Reading side-chain swaps in a nanobody against a DUF4920 protein

The target is a DUF4920 domain-containing protein from Gemmatimonadota: MRSALIASMPSLLVAMSCATVGGLRTEPLDRGVARRYSAPFDSVMTVVPAAVVSAGLDLKESQCYGDSLCVVIGTEGMTVGPSGNMGSMARVVVEATGDATIIRVLSRRRMANQVAAKEDYSLEILSQIEARLGLPHL

The starting nanobody, numbered sequentially like the target, is: EVQLVESGGGLVQAGGSLRLSCAASGSIANVDFAGWYRQAPGKQRVVVASILKDKFFTYSNSVKGRFTISRDNAKNTVYLQMNSLKPEDTAVYYCWLEFSRYDNYWGQGTQVTVSS

A model of the two together, with the target as the first chain:
Amino acid sequence: MRSALIASMPSLLVAMSCATVGGLRTEPLDRGVARRYSAPFDSVMTVVPAAVVSAGLDLKESQCYGDSLCVVIGTEGMTVGPSGNMGSMARVVVEATGDATIIRVLSRRRMANQVAAKEDYSLEILSQIEARLGLPHL
Amino acid sequence: EVQLVESGGGLVQAGGSLRLSCAASGSIANVDFAGWYRQAPGKQRVVVASILKDKFFTYSNSVKGRFTISRDNAKNTVYLQMNSLKPEDTAVYYCWLEFSRYDNYWGQGTQVTVSS
């Protein structure tokens, strides 16, 4: 007698948490939209958290490794975001290189069918940073 | 149009204190981001302190523990309290207020000179 009850448990564990803070934290740090600024690392880090909040995200974490590398993660609240996106997140990597600073913004979405949202968060965050560093607008 | 006027700069000996004021010609109740910046001769303007939404305060490492940013909406003024001043703090200080994405202003600046 065969027990057909061993229906494999198509267990829910296949839920890929690509849209979680943990998943975003573990992505390679060289991903995302990159900008180089001729501003000191300290000045850039002074404005980055506020730029994330101004772009419409809640700060979830900020971790710094010495005076040369910080990683900031922001997430949308449980409500629909400014562009109708839910659960979107951004990771801002700030890295000192000599007298300059590189910023990389990686934007992730829970709903894969909204491509434009990635560009909106990354460029909005960078625009807020540039405005607050007092850099010339282009 | 909003005008911002900084005041409270001047000459002070090292170890002294100054309080800078940034008075706005209109209500600052809707200002979400306010910052104090400084520019030393021959250097670029850099942020030293900021407030976002009255609850998120940031300071550059060079001024942490010595400077305090605050605001008083009733007086439409943003302040920078500067304690334990050093010669390296010598600069023109500017305030920056964001009223909206396209309605943001710099003040004209106030000179702070710290003698050794």

All structures and binding changes here come from computer prediction, with none measured in the lab.

What does L52I, in the nanobody's CDR2, do to the starting design? Predicted binding is far weaker. Leu52 rests against the target's helical Ala50 and Val53, whereas with isoleucine the model finds no reliable pose. The two side chains are equally large and similarly hydrophobic, so exact shape probably matters here.

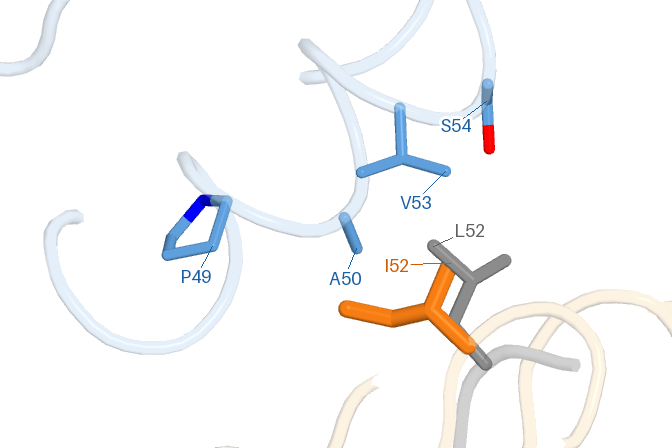
L52I is shown near the target's Pro49, Ala50, Val53 and Ser54, with the old side chain gray, the new one orange and target residues blue. These views use one predicted model apiece and draw its polar contacts as dashes; some don't hold up in repeat predictions, and the text doesn't count them.

How does E98G, in CDR3, fare? The swap is predicted to destabilize the complex greatly. Glu98 lies against the target's Arg132 and forms a salt bridge with it, and the glycine candidate has no dependable placement. Losing that charge partner is a likely cause, though glycine may also loosen the loop.

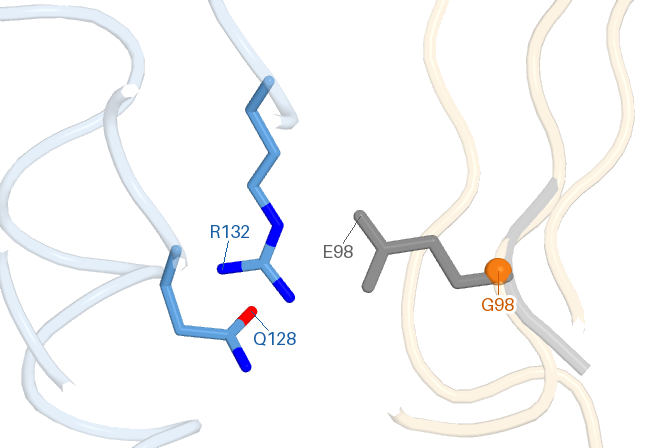
E98G is laid onto the parent's pose beside the target's Gln128 and Arg132.

What if F33G in CDR1 is combined with Y59Q in CDR2? Predicted binding is much weaker. The binder's Phe33 covers the target's Ala50 and Arg132, while Tyr59 only grazes Thr46. The candidate cannot be docked with confidence. Removing the Phe33 ring seems the larger disturbance, but the swaps are not tested separately.

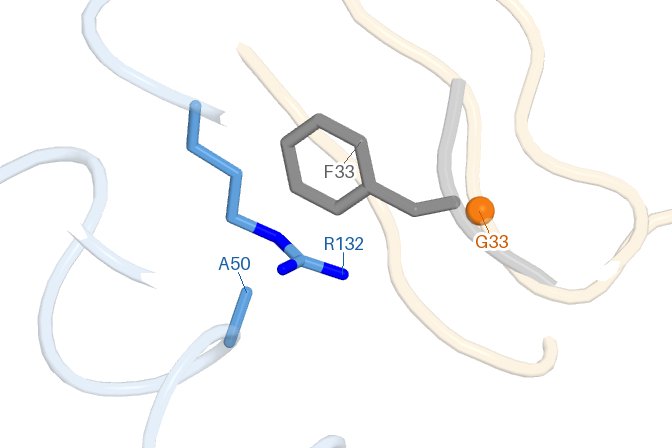
F33G is shown with the target's Ala50 and Arg132.

What comes of W96Y, at the base of CDR3? Predicted binding is stronger, and this candidate becomes the parent. Trp96 just brushes the target's Ala131, and tyrosine brushes Arg132 as well, while the binder's Glu98 stops packing against that arginine. Such light contacts do not clearly explain the gain.

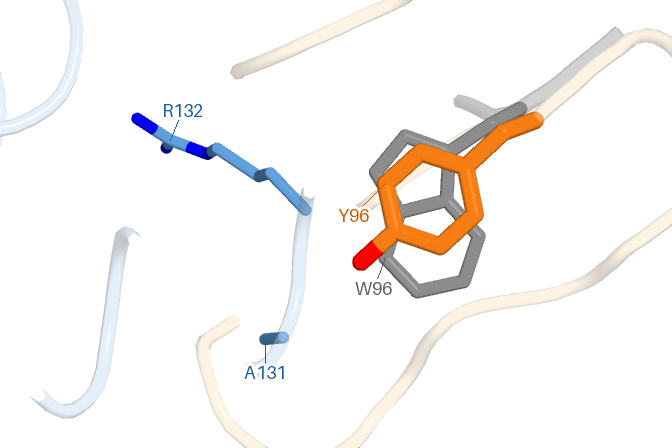
W96Y is shown with the target's Ala131 and Arg132.

And Y96H, at the same position? This swap is predicted to destabilize the complex severely. Tyrosine's faint contacts with the target's Ala131 and Arg132 give way to an uncertain pose. The smaller, more polar ring may give poorer support to neighboring binder side chains.

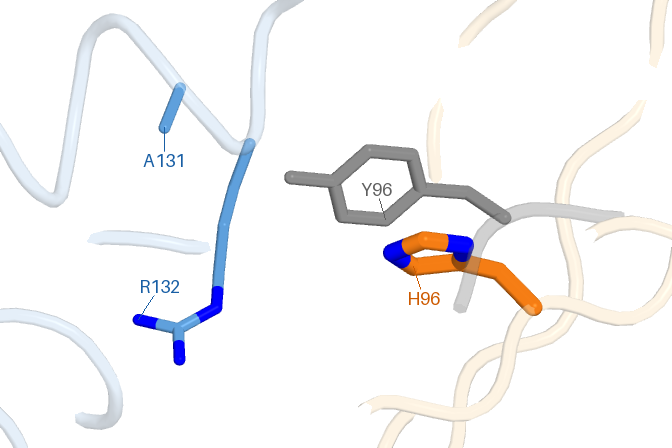
Y96H is shown with the target's Ala131 and Arg132.

How do F56W in CDR2 and Y96F work together? Predicted binding is weaker. The parent's Phe56 sits on the target's Pro49, Ala50 and Leu59. Tryptophan keeps Leu59 and reaches Val53 but leaves the other two, perhaps because its larger ring seats differently. Phe96 still skims the target's Ala131 but no longer Arg132. Either swap could be responsible.

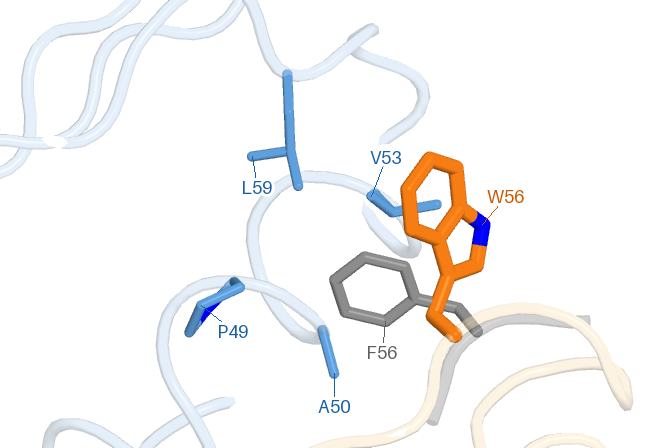
F56W is shown among the target's Pro49, Ala50, Val53 and Leu59.

What happens with L52E, which puts a charge in CDR2? Predicted binding is far weaker. Glutamate trades the target's Ala50 for Ser54, keeps Val53 and makes a salt bridge with Arg132, but the binder's Thr58 loses its hydrogen bond to the target's Thr46 backbone. The new bridge probably cannot repay that loss and the cost of burying a charge against a hydrophobic patch.

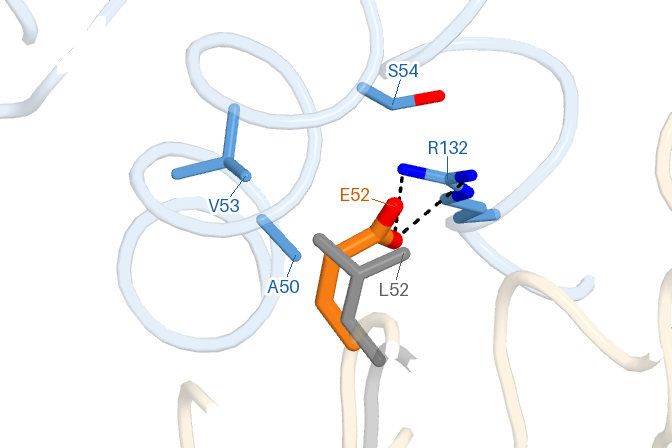
L52E is shown with the target's Ala50, Val53, Ser54 and Arg132.

What about L52V together with Y59H, both in CDR2? The pair is predicted to stabilize the complex, and both swaps carry forward. Val52 keeps the target's Ala50 and Val53 and adds Ser54, and the binder's Phe56 now reaches Val53 too. His59, like tyrosine, hardly meets the target's Thr46. A shorter side chain at 52 may let the loop settle closer, although neither swap can be credited alone.

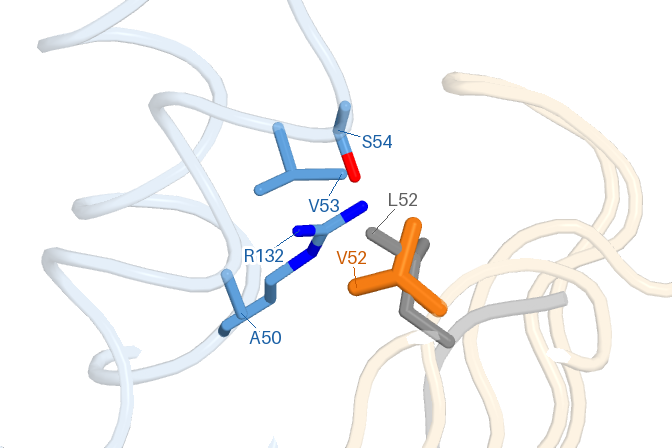
L52V is shown with the target's Ala50, Val53, Ser54 and Arg132.

What is the effect of D32H, in CDR1? Predicted binding is about the same, so the parent stays. Asp32 has no lasting contact with the target. Histidine packs against the target's Ser54 and hydrogen-bonds to it, but the binder's Val52 loses that serine, so gain and loss may cancel.

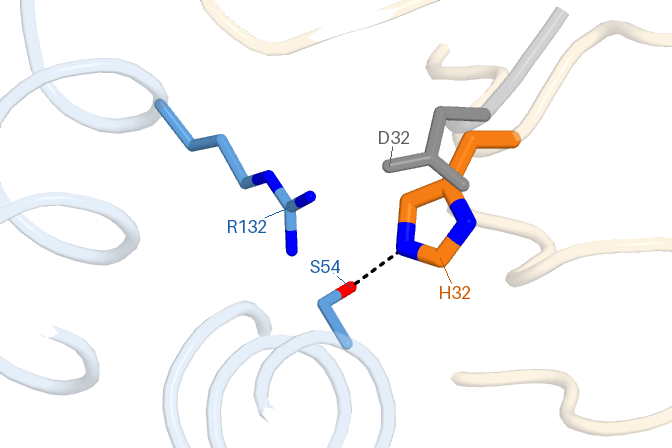
D32H is shown with the target's Ser54 and Arg132.

Where does T58N, in CDR2, lead? Predicted binding is much weaker. Thr58 both leans on the target's Thr46 and hydrogen-bonds to its backbone, and asparagine keeps only the packing. Being polar is apparently not enough, since the bonding group must sit at the right distance and angle.

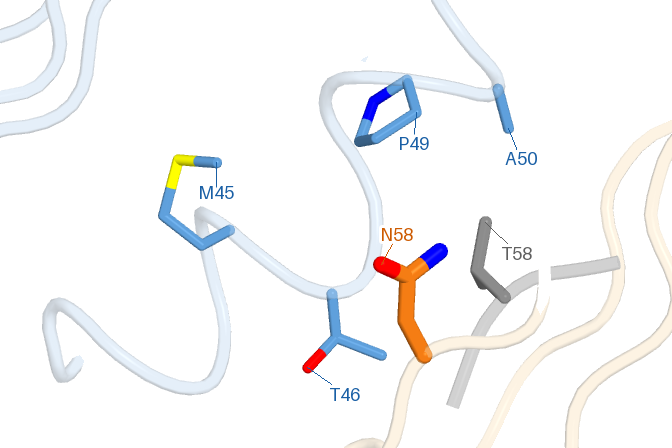
T58N is shown near the target's Met45, Thr46, Pro49 and Ala50.

How does the complex respond to F33L, in CDR1? The swap is predicted to destabilize it greatly, and no trustworthy pose emerges. Leucine remains hydrophobic but lacks the flat aromatic face that Phe33 presents to the target's Ala50 and Arg132. Such a face often suits arginine, which may be why it matters here.

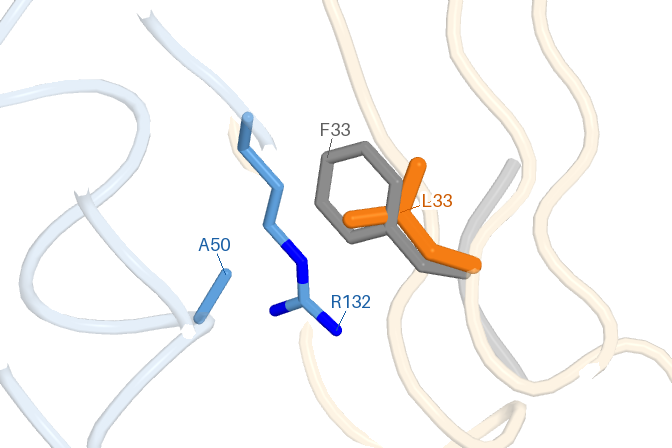
F33L is laid onto the parent's pose beside the target's Ala50 and Arg132.

What does T58V, exchanging a hydroxyl for a methyl, bring? Predicted binding is far weaker. Valine touches the target's Thr46 and Pro49 but gives up the hydrogen bond to the Thr46 backbone. The binder's Ser50 now bonds there instead, and Val52 loses the target's Ser54. Since valine nearly matches threonine in shape, the hydroxyl itself seems important.

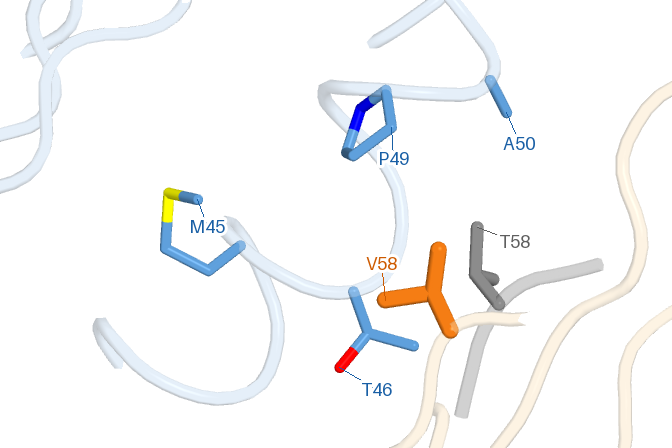
T58V is shown near the target's Met45, Thr46, Pro49 and Ala50.

And if T58V is paired with Y96W? Predicted binding is again far weaker than the parent's. Val58 makes the same trade, and Val52 again leaves the target's Ser54. Trp96 lies against the target's Arg132, where this parent's Tyr96 has no steady contact, and the binder's Ser62 gains a hydrogen bond to the target's Asp42. These additions do not appear to offset the valine, which is costly even alone.

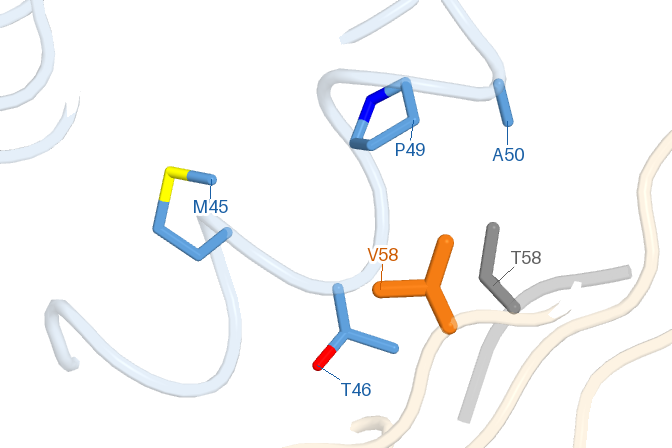
T58V, from the paired swap, is shown near the target's Met45, Thr46, Pro49 and Ala50.

What follows from F33I with Y96T? Together they are predicted to destabilize the complex severely. Ile33 keeps the target's Ala50 but loses Arg132, and Thr96, like the tyrosine, makes no persistent contact. The nanobody shifts, bringing its Asp32 and Lys53 onto the target's Val53 and its Val52 onto Pro49. Its framework residues Tyr37 and Gln44 lose hydrogen bonds to the backbones of the target's Arg132 and Ser38, and its Val46 leaves Pro40. Either missing ring could contribute.

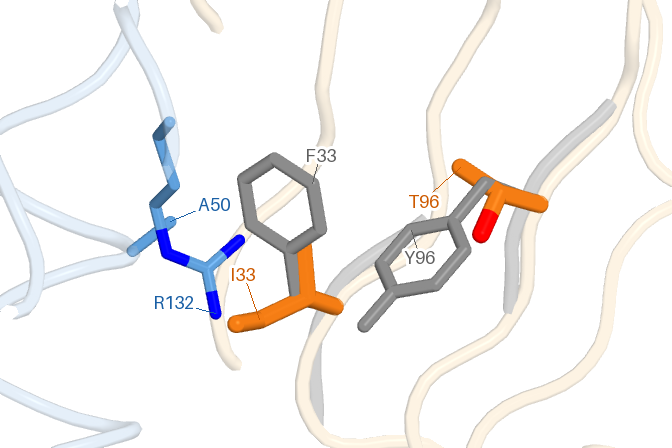
F33I and Y96T are shown near the target's Ala50 and Arg132, with the parent laid onto the new pose.

How does K55S, in CDR2, turn out? Predicted binding is stronger, making this the new parent. Neither lysine nor serine keeps steady contact with the target, so the contacts offer no explanation. An effect on loop shape or overall charge is possible.

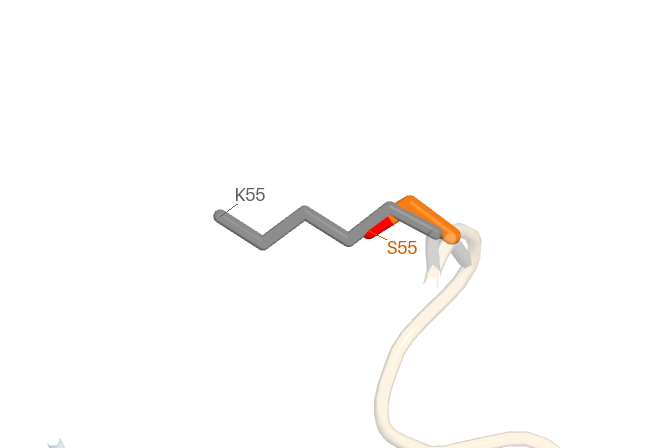
K55S is shown with no target residue near enough to draw.

What does D32H do in this parent? Predicted binding is essentially unchanged, and the swap is not kept. Histidine again touches and hydrogen-bonds to the target's Ser54, where aspartate has no steady partner. The benefit may be spent in stripping water from the polar groups.

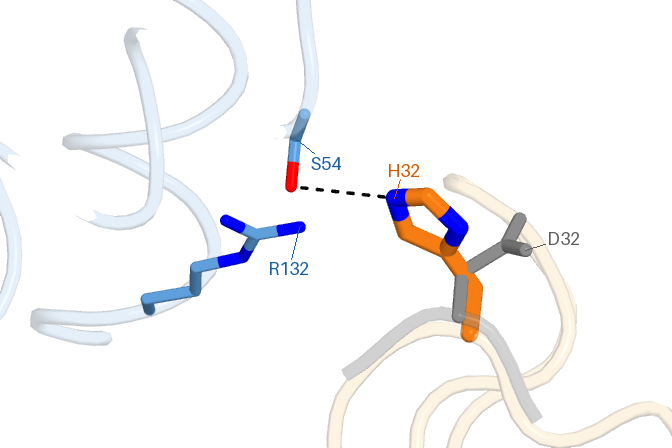
D32H is shown in the Ser55 parent with the target's Ser54 and Arg132.

The best design carries L52V, K55S, Y59H and W96Y, with a confidently modelled interface and far stronger predicted binding than the start: EVQLVESGGGLVQAGGSLRLSCAASGSIANVDFAGWYRQAPGKQRVVVASIVKDSFFTHSNSVKGRFTISRDNAKNTVYLQMNSLKPEDTAVYYCYLEFSRYDNYWGQGTQVTVSS

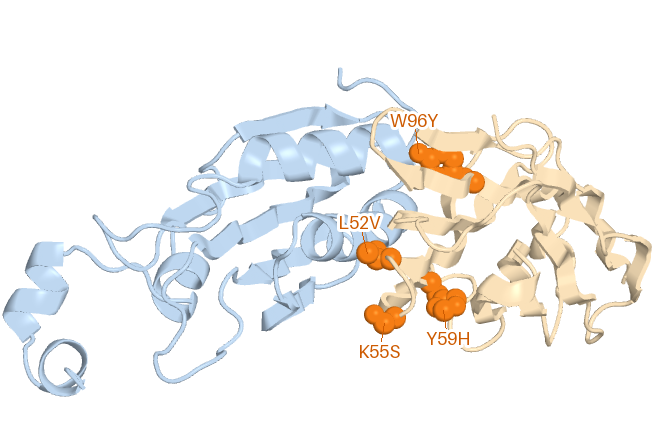
The final complex shows the target in pale blue, the binder in pale orange and the side chains that differ from the start as orange spheres.

Against this target, the predictions favor a binder that surrounds Arg132, with aromatic Phe33 beside it, acidic Glu98 pairing with its charge and Tyr37 bonding to its backbone. The target's patch of Pro49, Ala50, Val53 and Leu59 is best met by compact, hydrophobic Val52 and the ring of Phe56, and its Thr46 backbone by the hydroxyl of Thr58. Further support comes from binder residues never swapped here: Gln44, Asn61 and Arg101 hydrogen-bond to the target's Ser38, Asp42 and Ser127, while Val46 and Val47 pack along its stretch from Pro40 to Val47.

At the binder's margins, the predictions favor Tyr96 and Ser55 for reasons the contacts leave open, and His59 is supported only alongside Val52. They argue against losing the ring at 33, glycine at 98, isoleucine or glutamate at 52, asparagine or valine at 58, and histidine at 96. They give no reward for an added hydrogen bond from position 32, and new contacts fare poorly when they cost Thr58 its bond.